Nanobody variants against the molybdopterin synthase sulfur carrier subunit

The nanobody covers a largely hydrophobic surface on the molybdopterin synthase sulfur carrier subunit from Gammaproteobacteria: a patch of β-strand side chains, the neighbouring loops and the C-terminal tail. All structures and binding outcomes here come from computation, not from experiment.

Target sequence: MRKRAGKAETGVHKDNSITILFFAKLRDELGVAEYQMAVDDELQSISDVKERLVSQGVQWQNSLADSGVMCAVNQEMVADDAKVKSGDEVAFFPPVTGG

Starting nanobody: QVQLVESGGGSVQAGGSLRLSCAASGNVPDNYLGGWFRQAPGKEREGVAALITEYGITYYADSVKGRFTVSLDNAKNTVYLQMNSLKPEDTALYYCAADFRVDYEGILGAEFVDYWGQGTQVTVSA

Computed backbone of the complex, before any changes:
Amino acid sequence: MRKRAGKAETGVHKDNSITILFFAKLRDELGVAEYQMAVDDELQSISDVKERLVSQGVQWQNSLADSGVMCAVNQEMVADDAKVKSGDEVAFFPPVTGG
Amino acid sequence: QVQLVESGGGSVQAGGSLRLSCAASGNVPDNYLGGWFRQAPGKEREGVAALITEYGITYYADSVKGRFTVSLDNAKNTVYLQMNSLKPEDTALYYCAADFRVDYEGILGAEFVDYWGQGTQVTVSA
């Protein structure tokens, strides 16, 4: 019986995606708290992530186009040109307003 | 009214570690930016690290990335700064700060801070 190393290494892993989280009003507006996005050669930055999300329709465009929307990668706040890679957790959230 | 009290400063040799604490009391909102600034002699106060308390999302100045970690103990309403691999250039008076209106442009900006602590000295000898 012959084993195929490539098949075992490729068939069971979920390493080629990012997890996207939406907080507060973004979660409410979109109706989604968590979104899985496949990583490929064209997905390299937060800007690329945003572009794919907004391509899904006007609701996504309206929620994510707000100039106050902030982002984080692996719980660290970043700018839109920050890199993303497989396994990353990306969060989008509105500005904080205290009392 | 909010009151911030720092502790944990002291003297340490280069390569050492210290943990600073900032206990907050008073009318503290559920979600705010709790952060740390520092001021070396003859220099302006600069932002070091921050945490958005409800989201657990952090921000670090480039000079401390990978060496400093900010965290929160919600039960004690206390923000911590763990400082590892300390260098002489980290010598400064460290202030905790609370910023109740956070956007990206205002992160680690002293002009946006609503409340300051009294400061705690950190001295790192070569």

In the starting model, the binder's CDR2 lays I52, Y55 and I57 against target F93, while binder T58 pairs its backbone with target Q75 and M77. In CDR3, F100 and V102 form backbone hydrogen bonds with target G98 and V96, and Y104 and I107 rest on target M77. Framework K65 makes a salt bridge with target E76. Each mutant is built on the best design so far and compared with it, and mutations carry forward only where stated.

1. F100P leaves predicted binding about the same. This CDR3 position loses its backbone hydrogen bond with target G98, and proline makes no lasting contact, which suggests that the bond is dispensable.

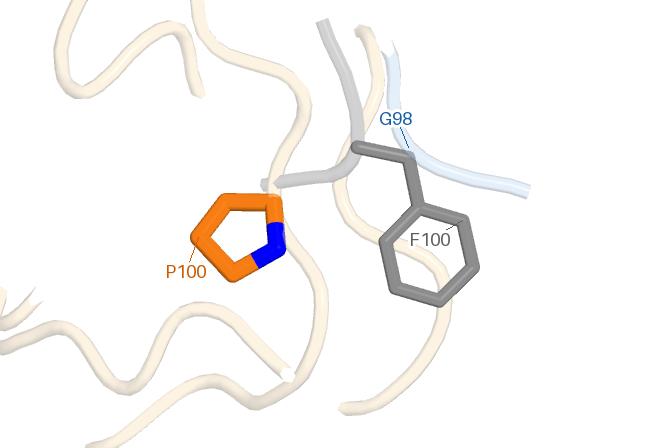
F100P beside target G98, with the old side chain in gray, the new one in orange and the target in blue. In every panel, a dashed line is a polar contact in that particular model; the description keeps to bonds found in a majority of the models.

2. G56N+G106T is a better predicted binder, and both mutations carry forward. CDR2 position 56 only grazes target Q75 before and after, CDR3 position 106 stays off the target, and binder K65 loses its salt bridge with target E76. These contacts do not explain the gain, and neither mutation can be credited alone.

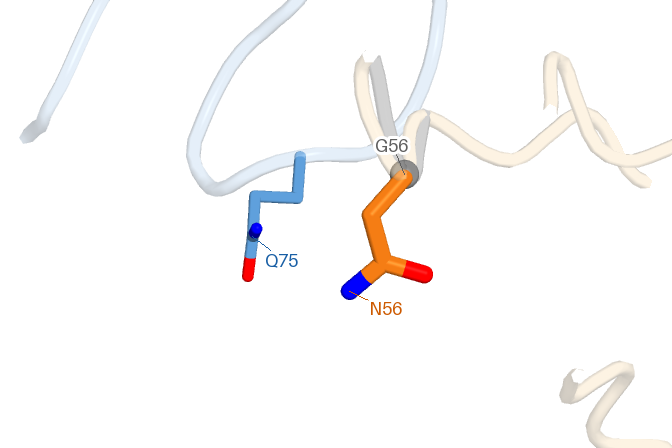
G56N with target Q75.

3. D99A is predicted to strengthen binding and is kept. In CDR3, the aspartate has no stable target contact, whereas alanine lightly touches target V96. The salt bridge from binder K65 to target E76 returns, as does the backbone bond from binder F100 to target G98. Removing a charge near the hydrophobic interface may help the loop settle.

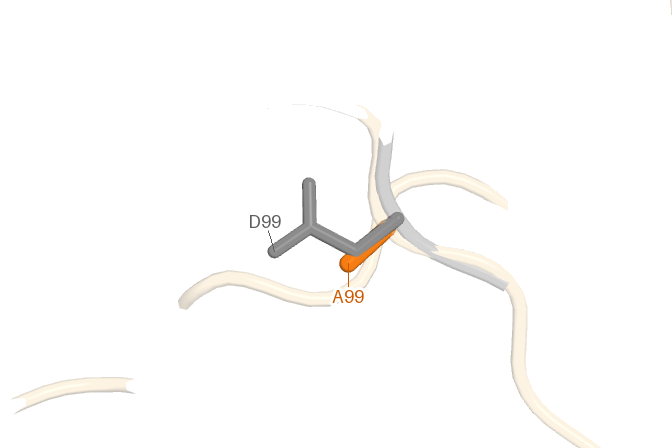
D99A, with no target residue near enough to draw.

4. With V102L, the modelled interaction gets weaker. Leucine keeps this CDR3 position's backbone bond and packing with target V96 and also reaches target M70, while binder N31 settles against V96. Added contact does not ensure a gain, and the cause of the loss is unclear.

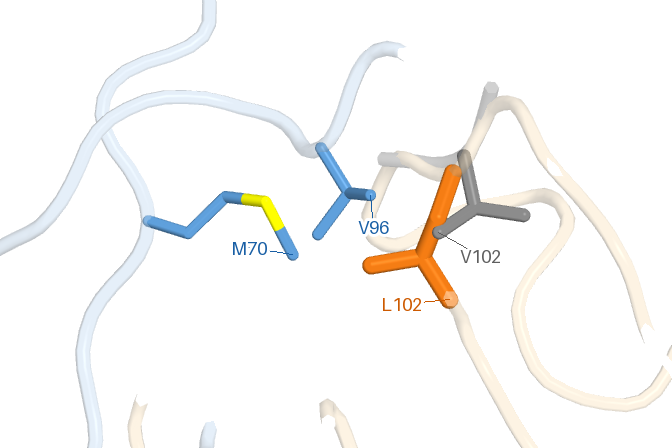
V102L with target M70 and V96.

5. V102W makes little difference to predicted binding. Tryptophan also holds target V96 and reaches M70, and binder R101 meets target G98. However, binder I52, I57 and F100 lose their links to target V96, F23 and G98, respectively. These changes may cancel, and tolerance of so large a ring argues against bulk alone as leucine's problem.

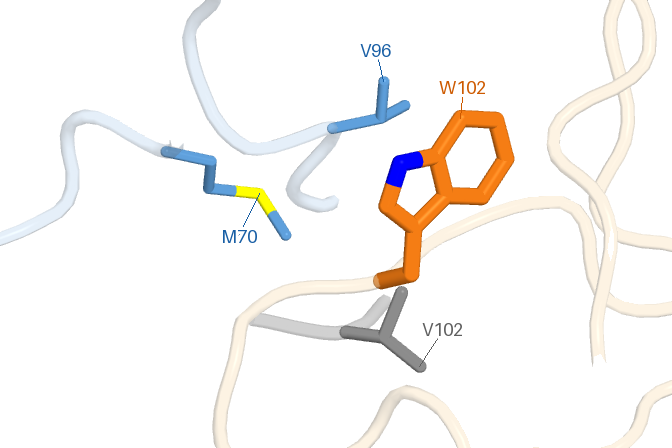
V102W with target M70 and V96.

6. V102W+E105D brings neither a predicted gain nor a loss. Tryptophan makes much the same trade as it does alone, with added contacts from binder Y60 to target E76 and from binder R101 to target T97. CDR3 position 105 does not engage the target with either acidic side chain.

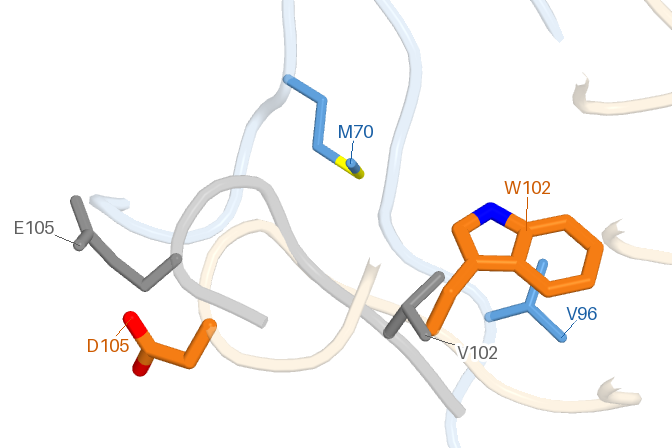
V102W+E105D with target M70 and V96.

7. T58P is a poorer predicted binder. Proline retains the backbone bond with target M77 but loses threonine's hydrogen bonds to target Q75. Binder I57 also leaves target F23, although binder I52 reaches target M70. Proline has neither a backbone NH nor a hydroxyl, which probably spoils the pairing of CDR2 with this target loop.

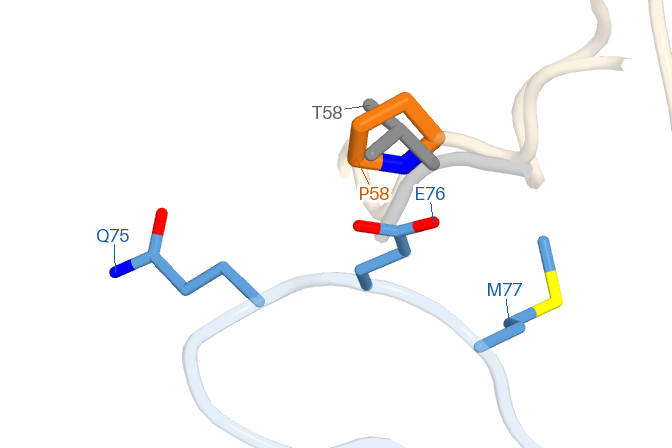
T58P with target Q75, E76 and M77.

8. N56E leaves the modelled interaction essentially level. A backbone hydrogen bond to target Q75 gives way to a glancing contact, so this CDR2 position seems able to spare the bond and accept a negative charge.

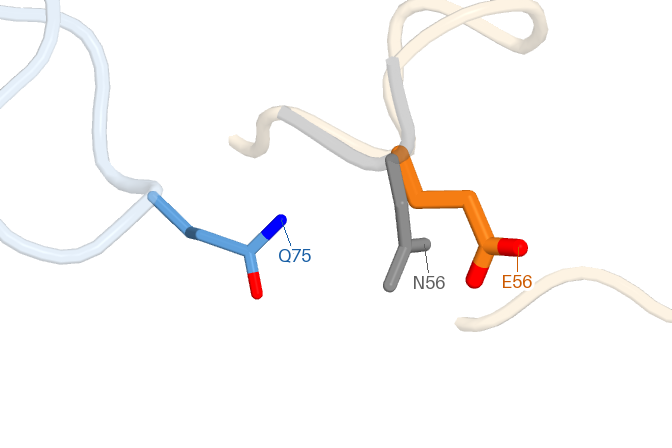
N56E with target Q75.

9. N31M is a predicted loss. The CDR1 asparagine skims target V96 and G98, whereas methionine sits against V96. Binder I52 loses its own contact with V96, and binder Y104 gains a hydrogen bond to the backbone of target C71. Methionine may disturb how the tail is seated, but the contacts do not settle the cause.

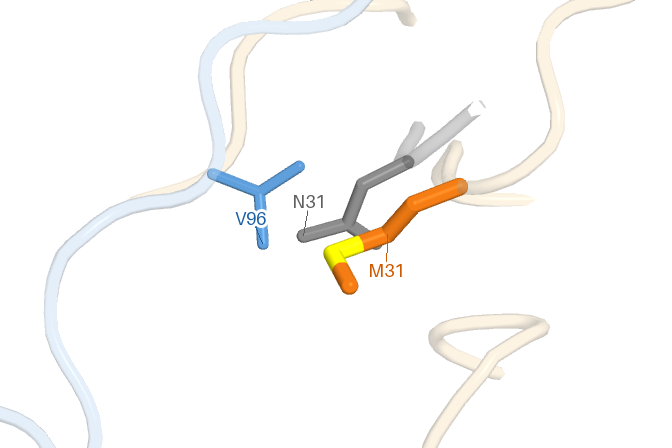
N31M with target V96.

10. R101K has no clear effect on predicted binding. In CDR3, arginine brushes target V96 and T97, and lysine, with the same charge, brushes V96 and G98. New hydrogen bonds from binder Y104 to the backbone of target C71 and V78 bring no evident benefit.

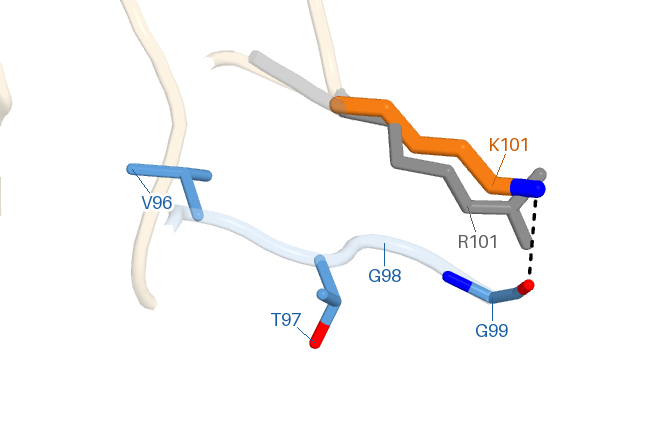
R101K with target V96, T97, G98 and G99.

11. I52Y is predicted to weaken binding greatly. Tyrosine keeps isoleucine's contacts with target M77, F93 and V96, adds M70 and hydrogen bonds to the backbone of P94, so lost contacts are not the explanation. A large ring with a polar tip may fit poorly where CDR2 meets the hydrophobic centre of the site.

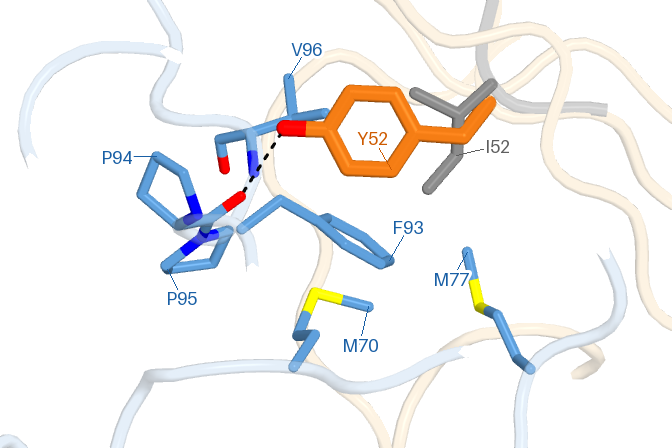
I52Y with target M70, M77, F93, P94, P95 and V96.

12. With R101W, predicted binding holds steady. Tryptophan lies against target T97 and G98, replacing arginine's light contacts with V96 and T97. A positive charge appears unnecessary here, and extra contact with the tail adds little.

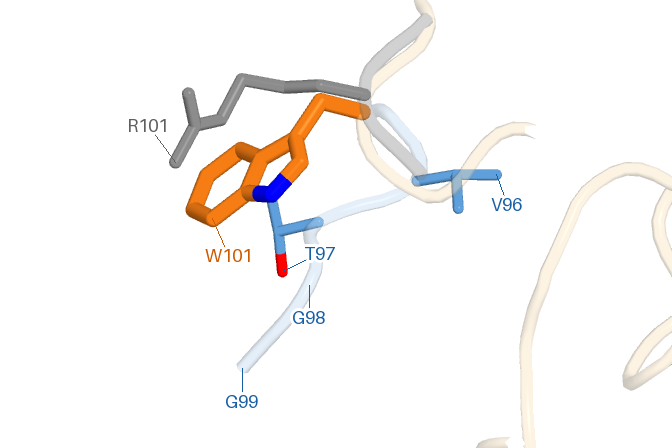
R101W with target V96, T97, G98 and G99.

13. Y55M+T58I is a far poorer predicted binder. Methionine still meets target F23 and F93, and isoleucine preserves the backbone pairing with target Q75 and M77. The further hydrogen bond from threonine to the Q75 backbone disappears, and binder I57 leaves target F23. Losing the aromatic ring, the threonine hydroxyl or both could be responsible.

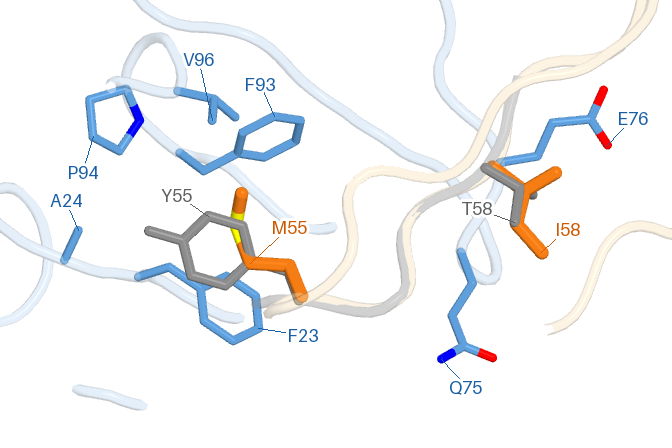
Y55M+T58I with target residues including F23, Q75 and F93.

14. F100Q is neutral for predicted binding. Glutamine retains the backbone bond with target G98, which needs no aromatic side chain. Binder N31 replaces binder I52 against target V96, and binder Y104 bonds to the backbone of target C71 and V78. Losing the I52 contact with V96 is therefore not always costly.

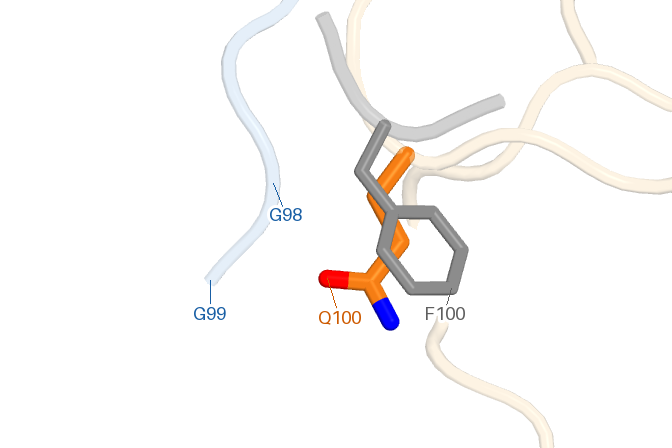
F100Q with target G98 and G99.

15. Y55F gives a comparable predicted binder. Phenylalanine stays against target F23 and F93 and also meets A24. The tyrosine hydroxyl seems unnecessary on this aromatic patch.

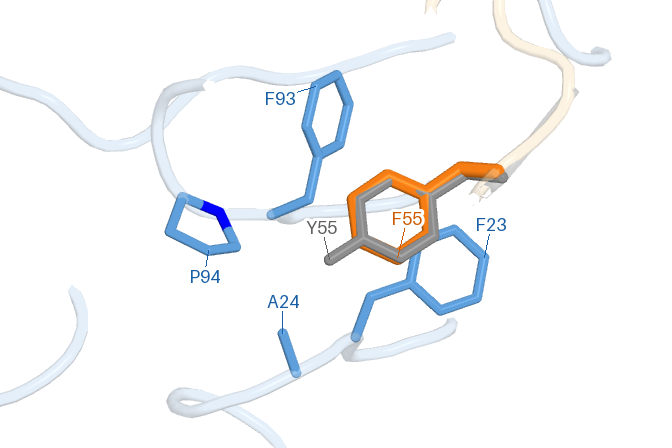
Y55F with target F23, A24, F93 and P94.

16. N56H scarcely alters the strength of the modelled interaction. Like glutamate, histidine exchanges the backbone bond to target Q75 for a faint contact, again suggesting a tolerant position.

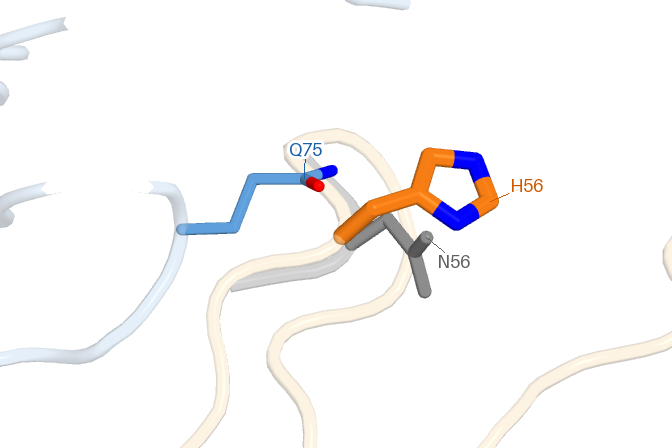
N56H with target Q75.

17. F100Y produces no appreciable change in predicted binding. Tyrosine keeps the backbone bond with target G98 and also rests against that residue. With proline and glutamine equally acceptable, the side chain here appears to matter little.

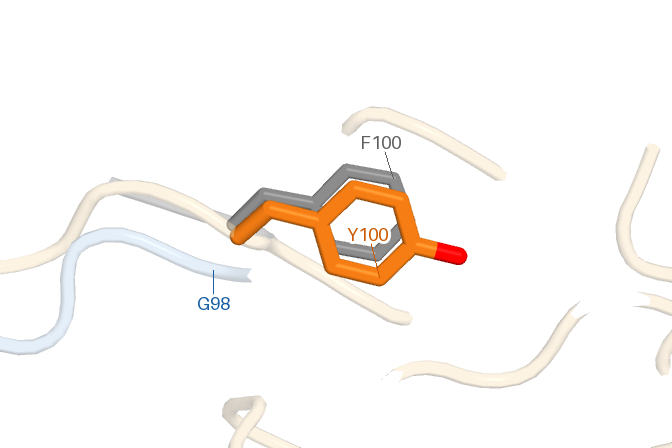
F100Y with target G98.

18. With L33V, the modelled interaction gets stronger, and the mutation is kept. Leucine at this CDR1 position only grazes target V96, whereas valine packs against it. The shorter, β-branched side chain may let the target's tail sit more snugly.

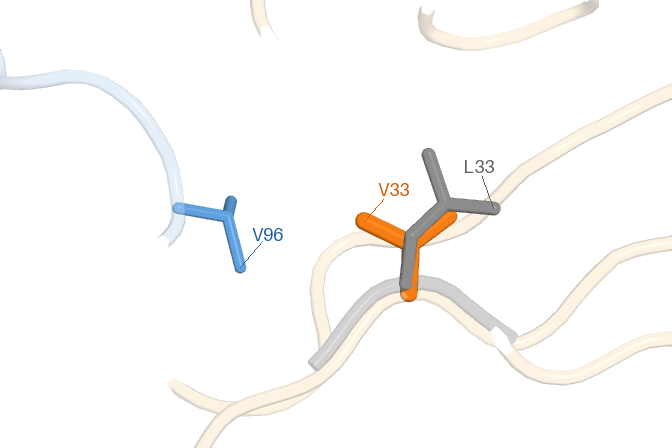
L33V with target V96.

19. Y55R+D103N is a large predicted loss. Beforehand, binder Y55 lies on target F23 and F93, and D103 in CDR3 touches target P95. The mutant cannot be placed reliably on the target, so its contacts are unknown. A charged arginine on the aromatic patch is a plausible cause, but its effect cannot be separated from that of D103N.

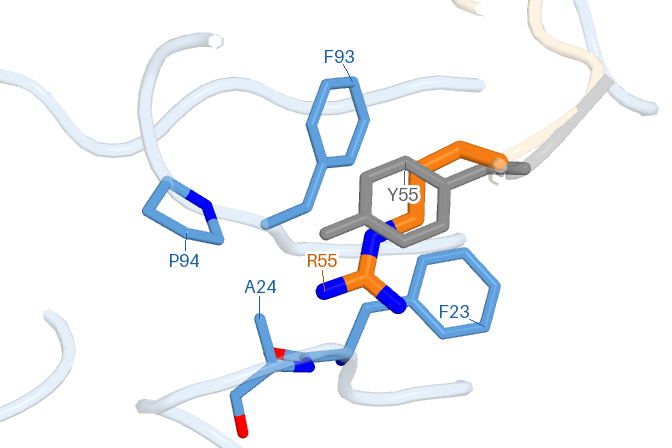
Y55R laid onto the earlier design's pose, with target F23, A24, F93 and P94.

The best design overall is mutant 18, which carries L33V+G56N+D99A+G106T. It is a far better predicted binder than the start, and its interface is modelled with confidence.

Final nanobody: QVQLVESGGGSVQAGGSLRLSCAASGNVPDNYVGGWFRQAPGKEREGVAALITEYNITYYADSVKGRFTVSLDNAKNTVYLQMNSLKPEDTALYYCAAAFRVDYETILGAEFVDYWGQGTQVTVSA

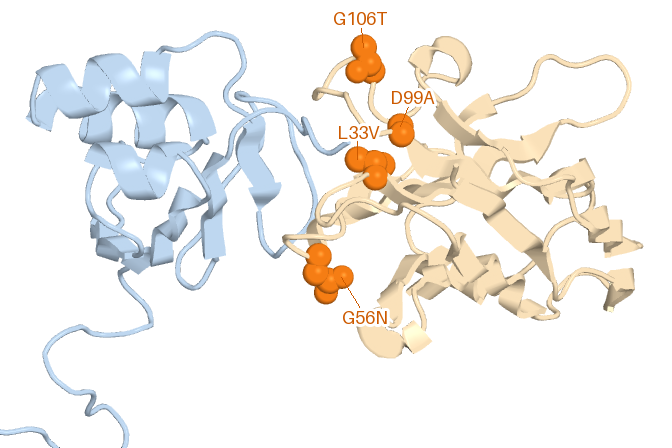
The whole final complex, with the target in pale blue, the binder in pale orange and the side chains that differ from the start as orange spheres.

The predictions favor a binder that covers target F23, M77, F93 and V96 with well-fitted hydrophobic side chains. CDR2 appears to carry much of the interface, with isoleucine at 52 and 57, tyrosine or phenylalanine at 55, and threonine at 58 to pair with the backbone of target Q75 and M77. Binder Y59, Y104 and I107 also surround target M77, and binder K65 pairs with target E76, although these positions, like 57, are not varied here.

Along the target's tail, the predictions favor valine at binder positions 33 and 102 against target V96, with alanine rather than aspartate at binder position 99. Binder N56 and T106 are favored as a pair, while positions 56, 100 and 101 accept varied side chains. The mutations to avoid are I52Y, T58P, N31M and V102L, together with the combinations Y55M+T58I and Y55R+D103N. On this surface, the predictions seem to reward close fit and intact CDR2 pairing more than added contact.